# Editing a nanobody against a Weissella phage protein

The starting design is a 121-residue nanobody (VHH) that sits against a Weissella phage protein using all three CDR loops.

Target: MKAIKKPIPVDVWQAVAEKQFNGKTFIVIDGADPDEVKKLVAEGYKSIGNQKDLHFEVETLEGTMRGEIDDYLVRGVQGELYVIKKYIFEQTYDVIG

Starting nanobody: QVQLVESGGGLVQAGGSLRLSCAASGRTRSIFAMGWFRQAPGKEREFVAVVLWIDGDTDYAHSVKGRFTISRDNAKNTVYLQMNSLKPEDTAVYYCAVNLYSSLGGEYDYWGQGTQVTVSS

Co-folded model of the target and the binder:
């Protein structure tokens, strides 16, 4: 059996830069303001590490997913957060907005 | 793009308390953190306290830890500095400052005009 996934739009953000503040390191998410980041944190996103090991993680029902700078954070059709590697996103998604 | 207005300064006797307020207006959705600094006559401006907007994490200068408490009201884009057990050494102009999410290098982007705190012995 073969199938094609229904083309339902989802919300995406790209981790684009590292930020230093008050001795701590954070990830800047493209287009998100602090209120949007706070909402993503409530949904399971977190920035982890220091300058040597900065990454983000997302808590999912199947466990913790890890993302790096340049990877994408996605809010799925049911509101679940997950991570997509940059190269996979570029092969499988069209940006529409 | 962010304007800051401090209030609550004044004259108080040693051992007393004051509560400073800082109200932010303008492009407040970009605020990542808000903090307090102070400058006494003839001295360099020094860090006092900071609160991060997204997780509520706080930090304090060693000289005020245990006596001062920073808190926030996200609904009003306002931070407070509760100053207890005041000492003459706390006499300074107190400044509110903000760090924007877009500022990668840890700098404070906008500053208030300051409010005078004077602690008499």
């Amino acid at each position: 059996m073969k199938a094609i996934k229904k083309p339902i739009p989802v919300d995406v953000w790209q981790a684009v830069a590292e930020k230093q503040f008050n001795g701590k390191t954070f990830i800047v998410i493209d287009g998100a303001d602090p209120d949007e980041v706070k909402k993503l944190v409530a949904e399971g996103y977190k920035s982890i590490g220091n300058q040597k090991d900065l990454h983000f993680e997302v808590e999912t029902l199947e466990g913790t997913m890890r993302g790096e700078i340049d990877d994408y954070l996605v809010r799925g059709v049911q509101g679940e957060l997950y991570v997509i590697k940059k190269y996979i996103f570029e092969q499988t998604y069209d940006v529409i907005g | 793009q962010v304007q800051l207005v401090e209030s609550g300064g004044g004259l108080v006797q040693a051992g007393g308390s004051l509560r400073l307020s800082c109200a932010a207006s303008g492009r407040t959705r970009s605020i990542f953190a808000m903090g307090w600094f102070r400058q006494a006559p003839g001295k360099e401006r020094e860090f006092v306290a900071v609160v991060l907007w997204i997780d509520g994490d706080t930090d304090y200068a060693h000289s005020v830890k245990g006596r001062f408490t920073i808190s926030r009201d996200n609904a009003k884009n306002t931070v407070y500095l509760q100053m207890n057990s005041l000492k003459p050494e706390d006499t300074a102009v107190y400044y509110c400052a903000v760090n924007l999410y877009s500022s990668l290098g840890g700098e404070y982007d906008y500053w208030g005009q300051g409010t005078q705190v004077t602690v008499s012995s």

Every structure and binding verdict here comes from computation, not experiment. Numbering runs sequentially along each chain rather than following an antibody scheme, and residues belong to the nanobody unless marked as the target's.

Phe32, Ala33, Val50, Leu52, Asn99 and Tyr108 gather around target Phe21. CDR3 hydrogen-bonds to target Lys19 and lays Tyr101 across a hydrophobic patch. Salt bridges join Asp55 and Asp57 to target Lys24, and Arg29 to target Asp33. Each mutant is built on, and compared with, the best design so far, called the reference.

## p.Ser30Thr/p.Val50Ala/p.Asp55Glu/p.Tyr101Trp

Ser30 grazes target Pro34, Val50 meets target Phe21, and Asp55 pairs with target Lys24. Tyr101 covers target Val28, Ala32, Pro34 and Val37 while hydrogen-bonding to the backbone of target Ile27 and Ile29.

The mutant ranks far worse and has no reliable pose. Tryptophan lacks tyrosine's hydroxyl and alanine offers less packing surface, so either could contribute.

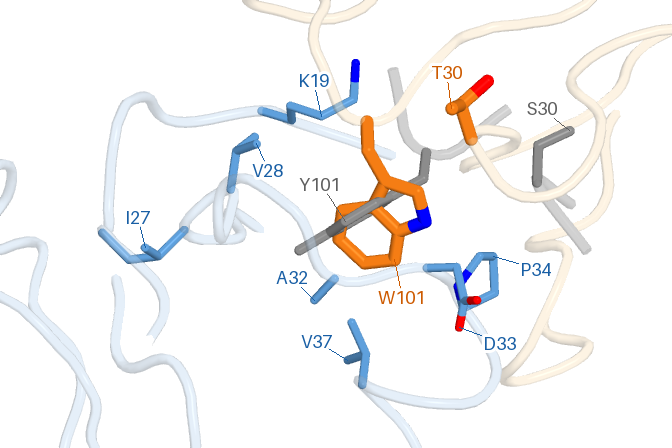
The p.Tyr101Trp/p.Ser30Thr edits near target Ile27, Val28 and Pro34, with old side chains gray, new ones orange and target residues blue. Only one of the repeated predictions is pictured each time, with dashes for its possible hydrogen bonds; the text follows the consensus of the predictions, so the two can differ.

## p.Arg29Lys/p.Asn99Glu/p.Tyr101Ala/p.Ser103Asn

Arg29 pairs with target Asp33, and Tyr101 covers the hydrophobic patch. Asn99 and the Ser103 backbone hydrogen-bond to target Lys19.

Predicted binding is stronger, and this becomes the reference. Glu99 forms a salt bridge with target Lys19, which also bonds to the Ala101 and Asn103 backbones. Lys29 lies against target Gly31 and Asp33, bonding backbone to backbone with the glycine.

The pose shifts: Ser30 gains a hydrogen bond to target Asp30, Phe32 trades target Phe21 for target Val28, and Asp57 reaches target Phe21. The new charge pair and the room left by tyrosine may both help, though no edit is isolated.

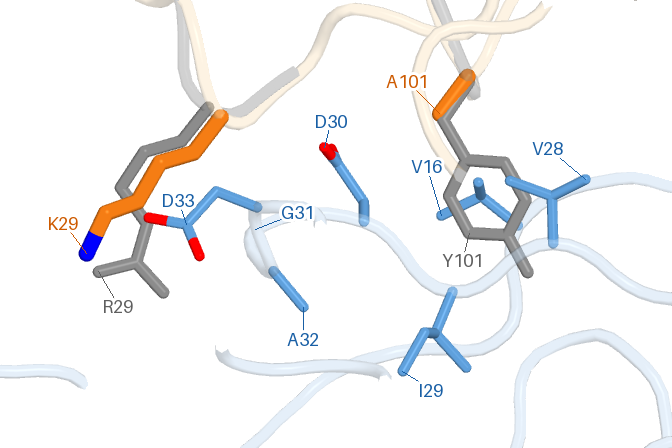
The p.Tyr101Ala/p.Arg29Lys edits near target Val28, Asp30, Gly31 and Asp33, with the old binder overlaid on the mutant's pose.

## p.Lys29Arg

Lys29, resting on target Gly31 and Asp33, reverts to arginine. The predicted loss is large, and no dependable pose remains. Since arginine makes a salt bridge in the starting design, its broader tip may be a poor fit specifically in the shifted arrangement.

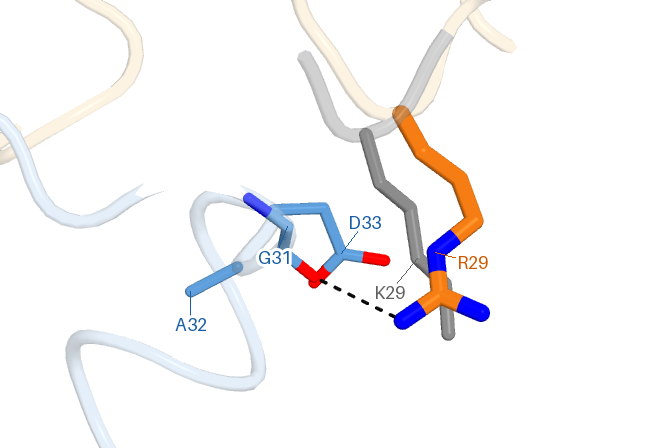
The p.Lys29Arg edit beside target Gly31, Ala32 and Asp33.

## p.Ser30Arg/p.Phe32Arg/p.Leu52Ile/p.Asn103Leu

Ser30 bonds to target Asp30, and Phe32 nestles among target Lys19, Phe26 and Val28. Leu52 touches target Phe21, while the Asn103 backbone bonds to target Lys19.

This mutant is far inferior by the score, and its placement is uncertain. One suspect is Arg32, which replaces an aromatic ring with a positive charge beside a target lysine.

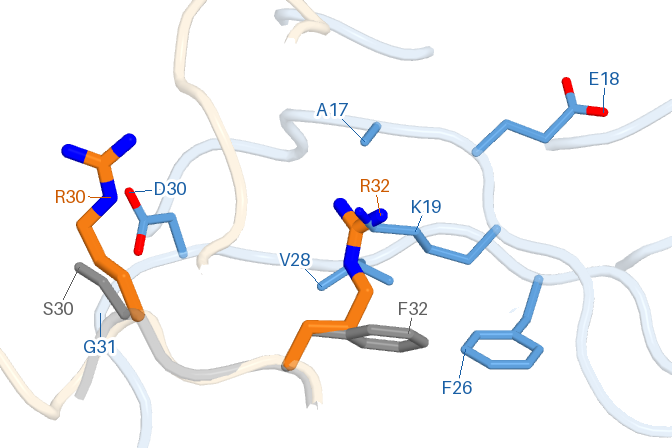
The p.Phe32Arg/p.Ser30Arg edits overlaid on the reference pose, near target Lys19, Phe26 and Asp30.

## p.Ser30Lys/p.Asp57Gln/p.Thr58Trp/p.Asp59His

Ser30 bonds to target Asp30, and Asp57 engages target Phe21, Asn22 and Lys24. The Thr58 backbone bonds to target Asn22, and Asp59 leans on target Phe21.

The modelled interaction gets much weaker, leaving no trustworthy contacts. Glutamine cannot keep the salt bridge to target Lys24, which is plausibly part of the cost.

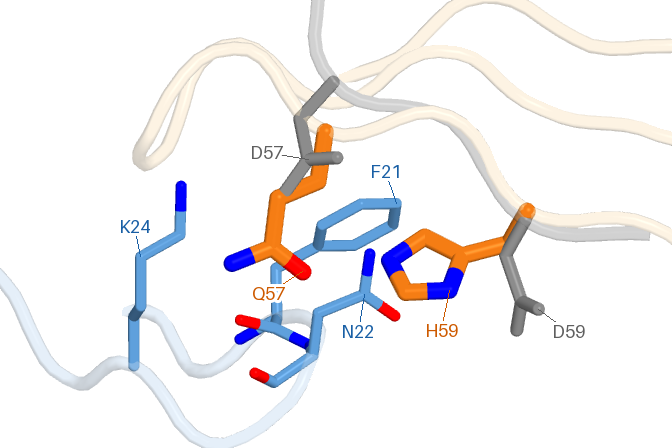
The p.Asp57Gln/p.Asp59His edits overlaid on the reference pose, near target Phe21, Asn22 and Lys24.

## p.Lys29Leu/p.Phe32Glu/p.Thr58Gln/p.Ala101Arg

Lys29 contacts target Gly31 and Asp33, Phe32 sits against target Phe26 and Val28, and Thr58 bonds to target Asn22. Ala101 touches target Lys19 and Asp30.

Predicted binding is far weaker, with no settled pose. Burying glutamate against hydrophobic residues is probably costly, and arginine may crowd position 101.

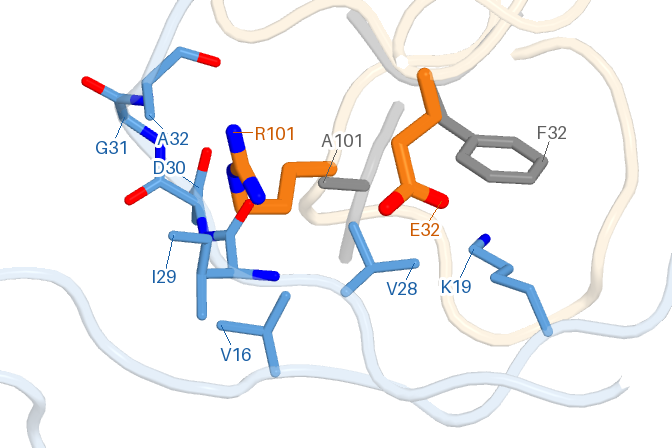
The p.Ala101Arg/p.Phe32Glu edits overlaid on the reference pose, near target Lys19, Val28 and Asp30.

## p.Asp57Tyr/p.Thr58Tyr/p.Ser102Phe/p.Leu104Arg

Asp57 and Thr58 hold the region around target Asn22. Ser102 rests on target Val16, and Leu104 skims target Val16 and Ala17.

The result is a large predicted loss and an unresolved pose. Three new aromatic rings may be too bulky, and the acid facing target Lys24 is gone.

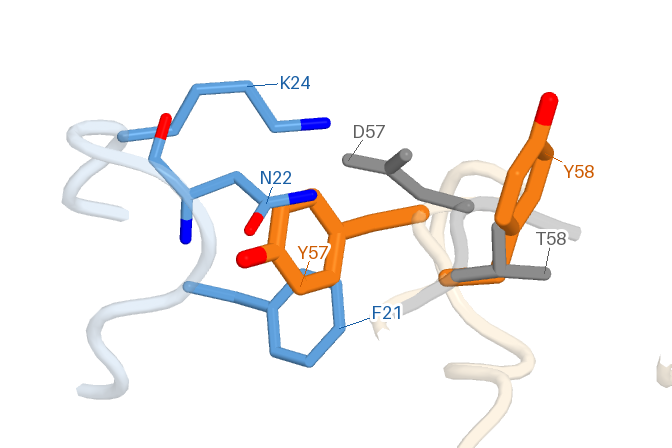
The p.Asp57Tyr/p.Thr58Tyr edits overlaid on the reference pose, near target Phe21, Asn22 and Lys24.

## p.Ser30Ala

Ser30 hydrogen-bonds to target Asp30, and alanine removes only its hydroxyl. The mutant ranks far worse and cannot be placed reliably. With nothing else edited, this suggests that the hydrogen bond is an important anchor, which may also help explain the other losses involving Ser30 in this pose.

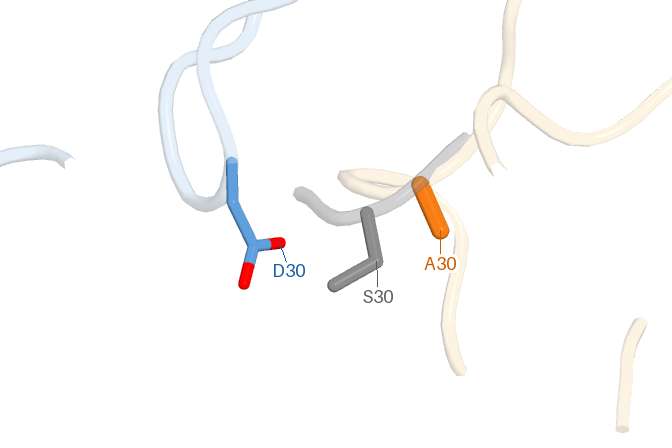
The p.Ser30Ala edit beside target Asp30.

## p.Lys29Arg/p.Ser30Gly/p.Ala101Lys/p.Asn103Ser

Lys29 and Ser30 hold target Gly31 and Asp30 respectively, while the Ala101 and Asn103 backbones bond to target Lys19.

By the score, the combination is far inferior, and it yields no credible pose. Arginine at 29 and loss of the hydroxyl at 30 each hurt alone, so either could suffice.

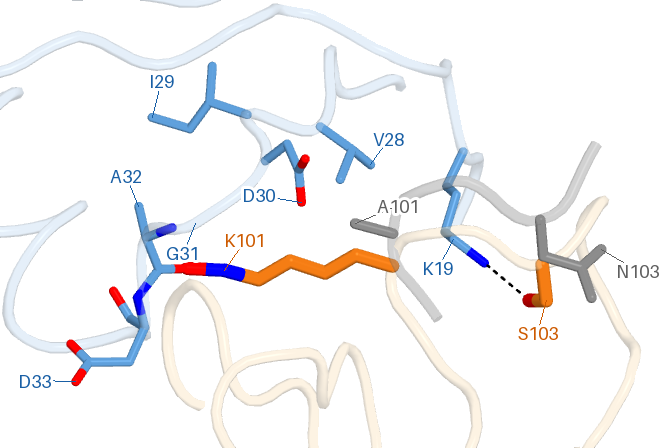
The p.Ala101Lys/p.Asn103Ser edits near target Lys19, Val28 and Asp30.

## p.Ser30Arg/p.Phe32Leu/p.Ala101Tyr/p.Ser102Thr

Ser30 and Ala101 both meet target Asp30. Phe32 contacts target Lys19, Phe26 and Val28, and Ser102 touches target Val16.

Predicted binding weakens sharply, and the pose is uncertain. Losing serine at 30 is a likely cause, and the original tyrosine at 101 may not suit the shifted interface.

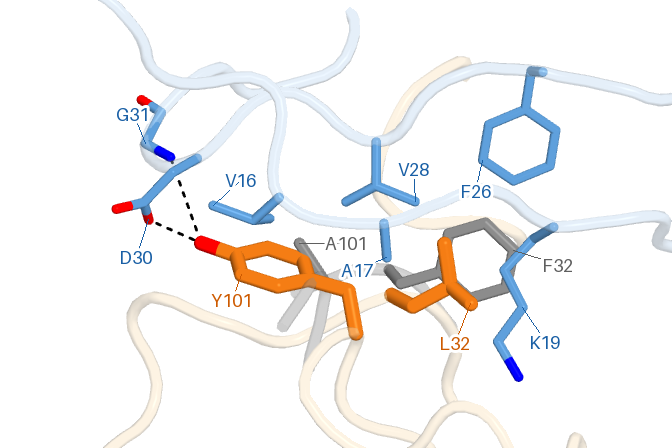
The p.Ala101Tyr/p.Phe32Leu edits near target Lys19, Phe26, Val28 and Asp30.

## p.Leu104Lys

Leu104 makes only glancing contact with target Val16 and Ala17. Lysine is superior by the score and is carried forward. It brushes the same residues, so the contacts do not explain the gain. A charged side chain may simply suit this edge of the interface better.

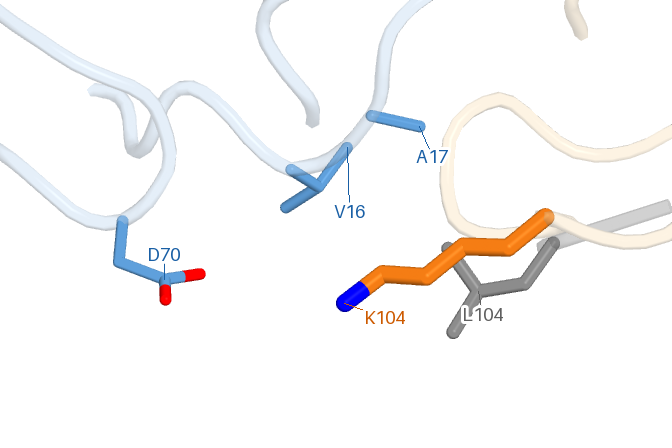
The p.Leu104Lys edit near target Val16, Ala17 and Asp70.

## p.Trp53Ala/p.Ile54Ser/p.Asp57Ser/p.Asn103Asp

Trp53 and Ile54 rest on the target's helical Pro34 and Val37. Asp57 pairs with target Lys24, and the Asn103 backbone bonds to target Lys19.

A large predicted loss follows, without a convincing pose. Shrinking three CDR2 side chains probably sacrifices both hydrophobic packing and a salt bridge.

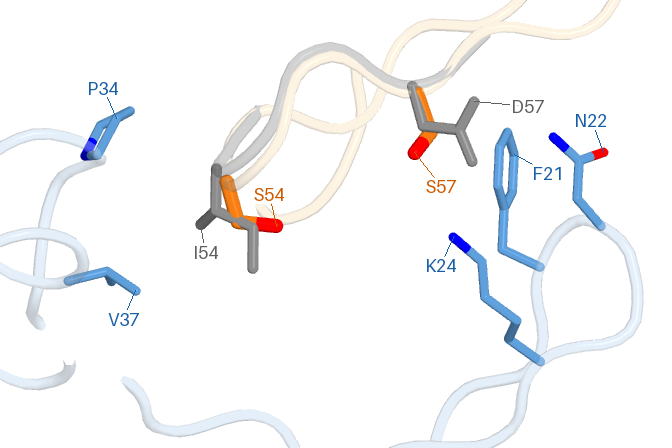
The p.Asp57Ser/p.Ile54Ser edits overlaid on the reference pose, near target Phe21, Lys24 and Val37.

## p.Ala101Val

Ala101 touches target Asp30 and bonds through its backbone to target Lys19. Valine ranks worse. It keeps those contacts and adds target Val16 and Val28, but Ser102 loses its contact with target Val16. The branched side chain may be nudging the loop aside, so extra packing at one position need not help overall.

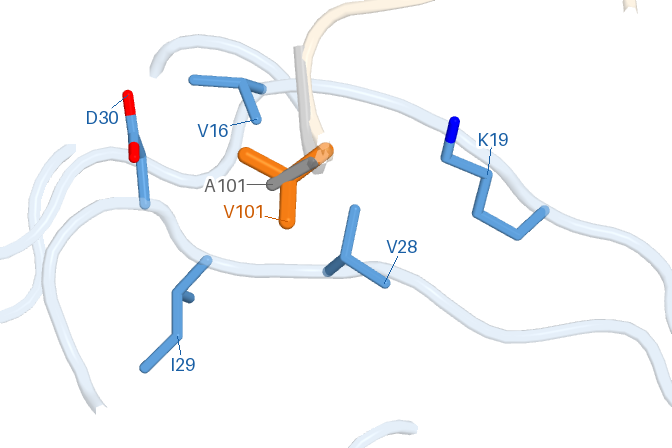
The p.Ala101Val edit among target Val16, Lys19, Val28 and Asp30.

## p.Ser30Pro/p.Phe32Trp/p.Asp59Lys/p.Ala101Leu

Ser30 and Ala101 contact target Asp30, Phe32 lies against target Lys19, Phe26 and Val28, and Asp59 touches target Phe21.

The modelled interaction becomes far weaker, with no reliable placement. Proline removes the serine hydroxyl, while tryptophan and leucine may overfill their sites.

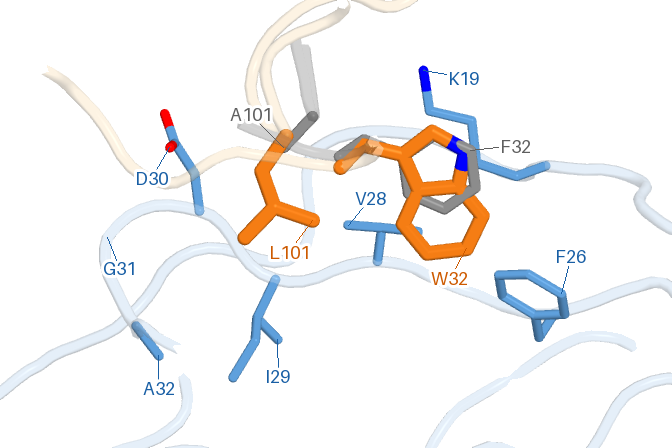
The p.Ala101Leu/p.Phe32Trp edits overlaid on the reference pose, near target Lys19, Phe26 and Asp30.

## p.Ile54Val/p.Gly105Thr/p.Glu107Asp/p.Tyr108Phe

Ile54 touches target Val37, whereas Gly105, Glu107 and Tyr108 have no persistent target contact in the reference.

This mutant brings a predicted gain, and all four edits join the reference. Val54 still meets target Val37, and the others stay unengaged. The contacts offer no explanation, though an effect on the shape of CDR3 is possible.

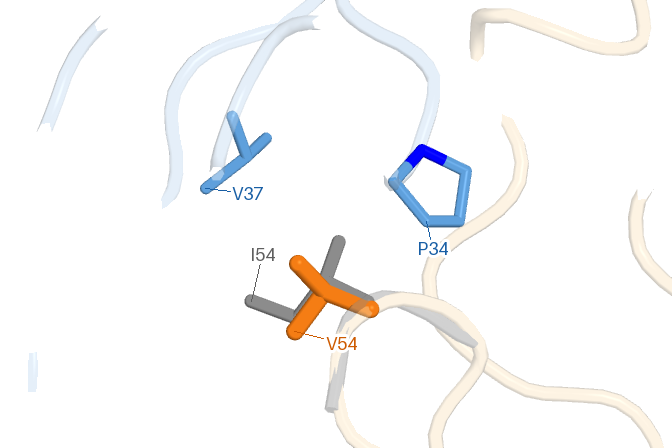
The p.Ile54Val edit beside target Pro34 and Val37.

## p.Leu52Ile/p.Val54Tyr/p.Asp57Lys/p.Leu100Tyr

Leu52 meets target Phe21, Val54 meets target Val37, and Asp57 pairs with target Lys24. The Leu100 backbone bonds to target Lys19.

The mutant ranks far worse, and its pose is unresolved. Lys57 would be expected to repel target Lys24, and the tyrosines may add crowding.

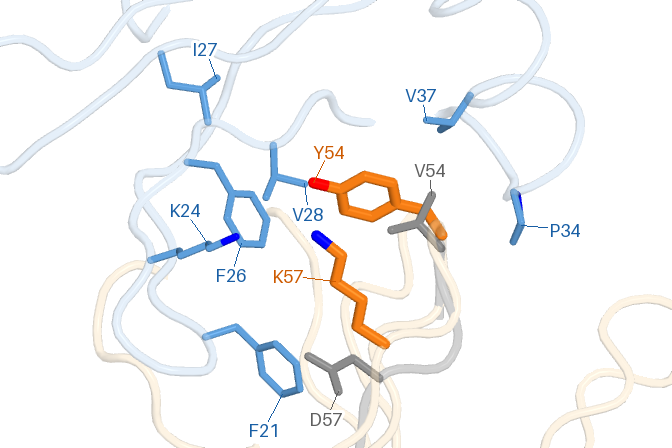
The p.Val54Tyr/p.Asp57Lys edits near target Phe21, Lys24 and Val37.

## p.Val50Arg/p.Leu52Ser/p.Asp57Glu/p.Lys104Tyr

Val50, Leu52 and Asp57 surround target Phe21, while Lys104 lightly brushes target Val16, Ala17 and Asp70.

Predicted binding is much weaker, with no dependable pose. Position 57 stays acidic, but arginine and serine probably spoil the hydrophobic seat for the target's ring.

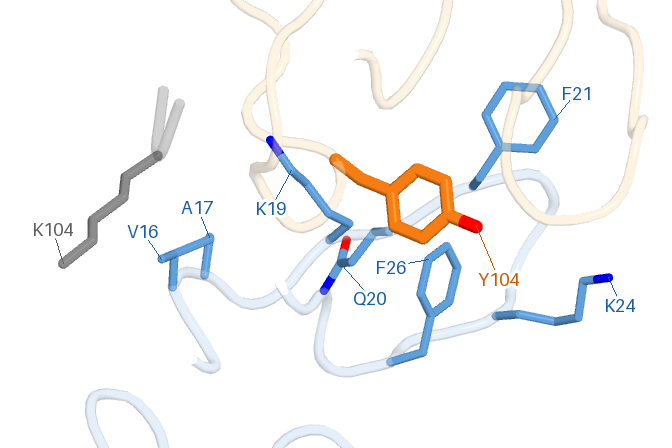
The p.Lys104Tyr edit overlaid on the reference pose, near target Val16, Ala17 and Lys19.

## p.Arg27Lys

Arg27 forms a salt bridge with target Asp30. The mutant ranks about level, so the reference keeps arginine. Lys27 makes no lasting target contact, suggesting that this salt bridge contributes much less than Ser30's hydrogen bond to the same target residue.

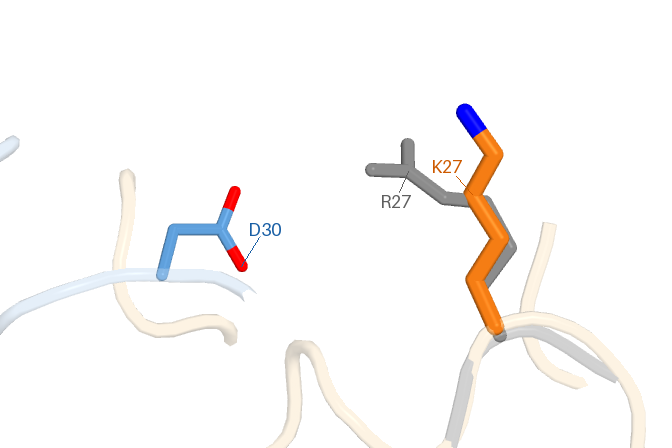
The p.Arg27Lys edit beside target Asp30.

## The final design and what this target wants

The best design carries p.Arg29Lys/p.Ile54Val/p.Asn99Glu/p.Tyr101Ala/p.Ser103Asn/p.Leu104Lys/p.Gly105Thr/p.Glu107Asp/p.Tyr108Phe. It ranks far better than the start, and its interface is predicted with confidence.

Final nanobody: QVQLVESGGGLVQAGGSLRLSCAASGRTKSIFAMGWFRQAPGKEREFVAVVLWVDGDTDYAHSVKGRFTISRDNAKNTVYLQMNSLKPEDTAVYYCAVELASNKTGDFDYWGQGTQVTVSS

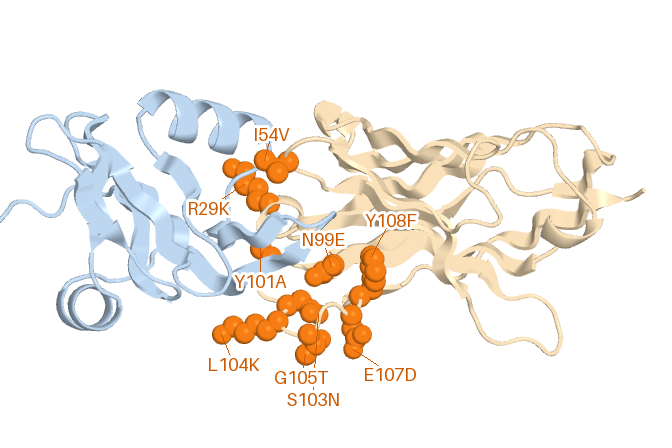
The final complex, with the target pale blue, the nanobody pale orange and side chains that differ from the start as orange spheres.

Single edits give the clearest guidance. The predictions favor serine at 30 to hydrogen-bond with target Asp30, and lysine over arginine at 29 against target Gly31 and Asp33. They also prefer alanine to valine at 101, and lysine to leucine at the peripheral position 104.

The remaining preferences rest on contacts and combined edits, so they are less certain. The favored design meets target Lys19 with an acid at 99 and the backbone of residues 100, 101 and 103, and meets target Lys24 with an acid at 57. Hydrophobic Val50 and Leu52 seat target Phe21, aromatic Phe32 covers target Phe26 and Val28, and Trp53 and Val54 lie against the target helix.

The predictions disfavor losing the hydroxyl at 30 or adding bulk at 101. More tentatively, they argue against putting charge at 32 or 50, stripping CDR2 of its hydrophobic side chains, and neutralizing or reversing the charge at 57.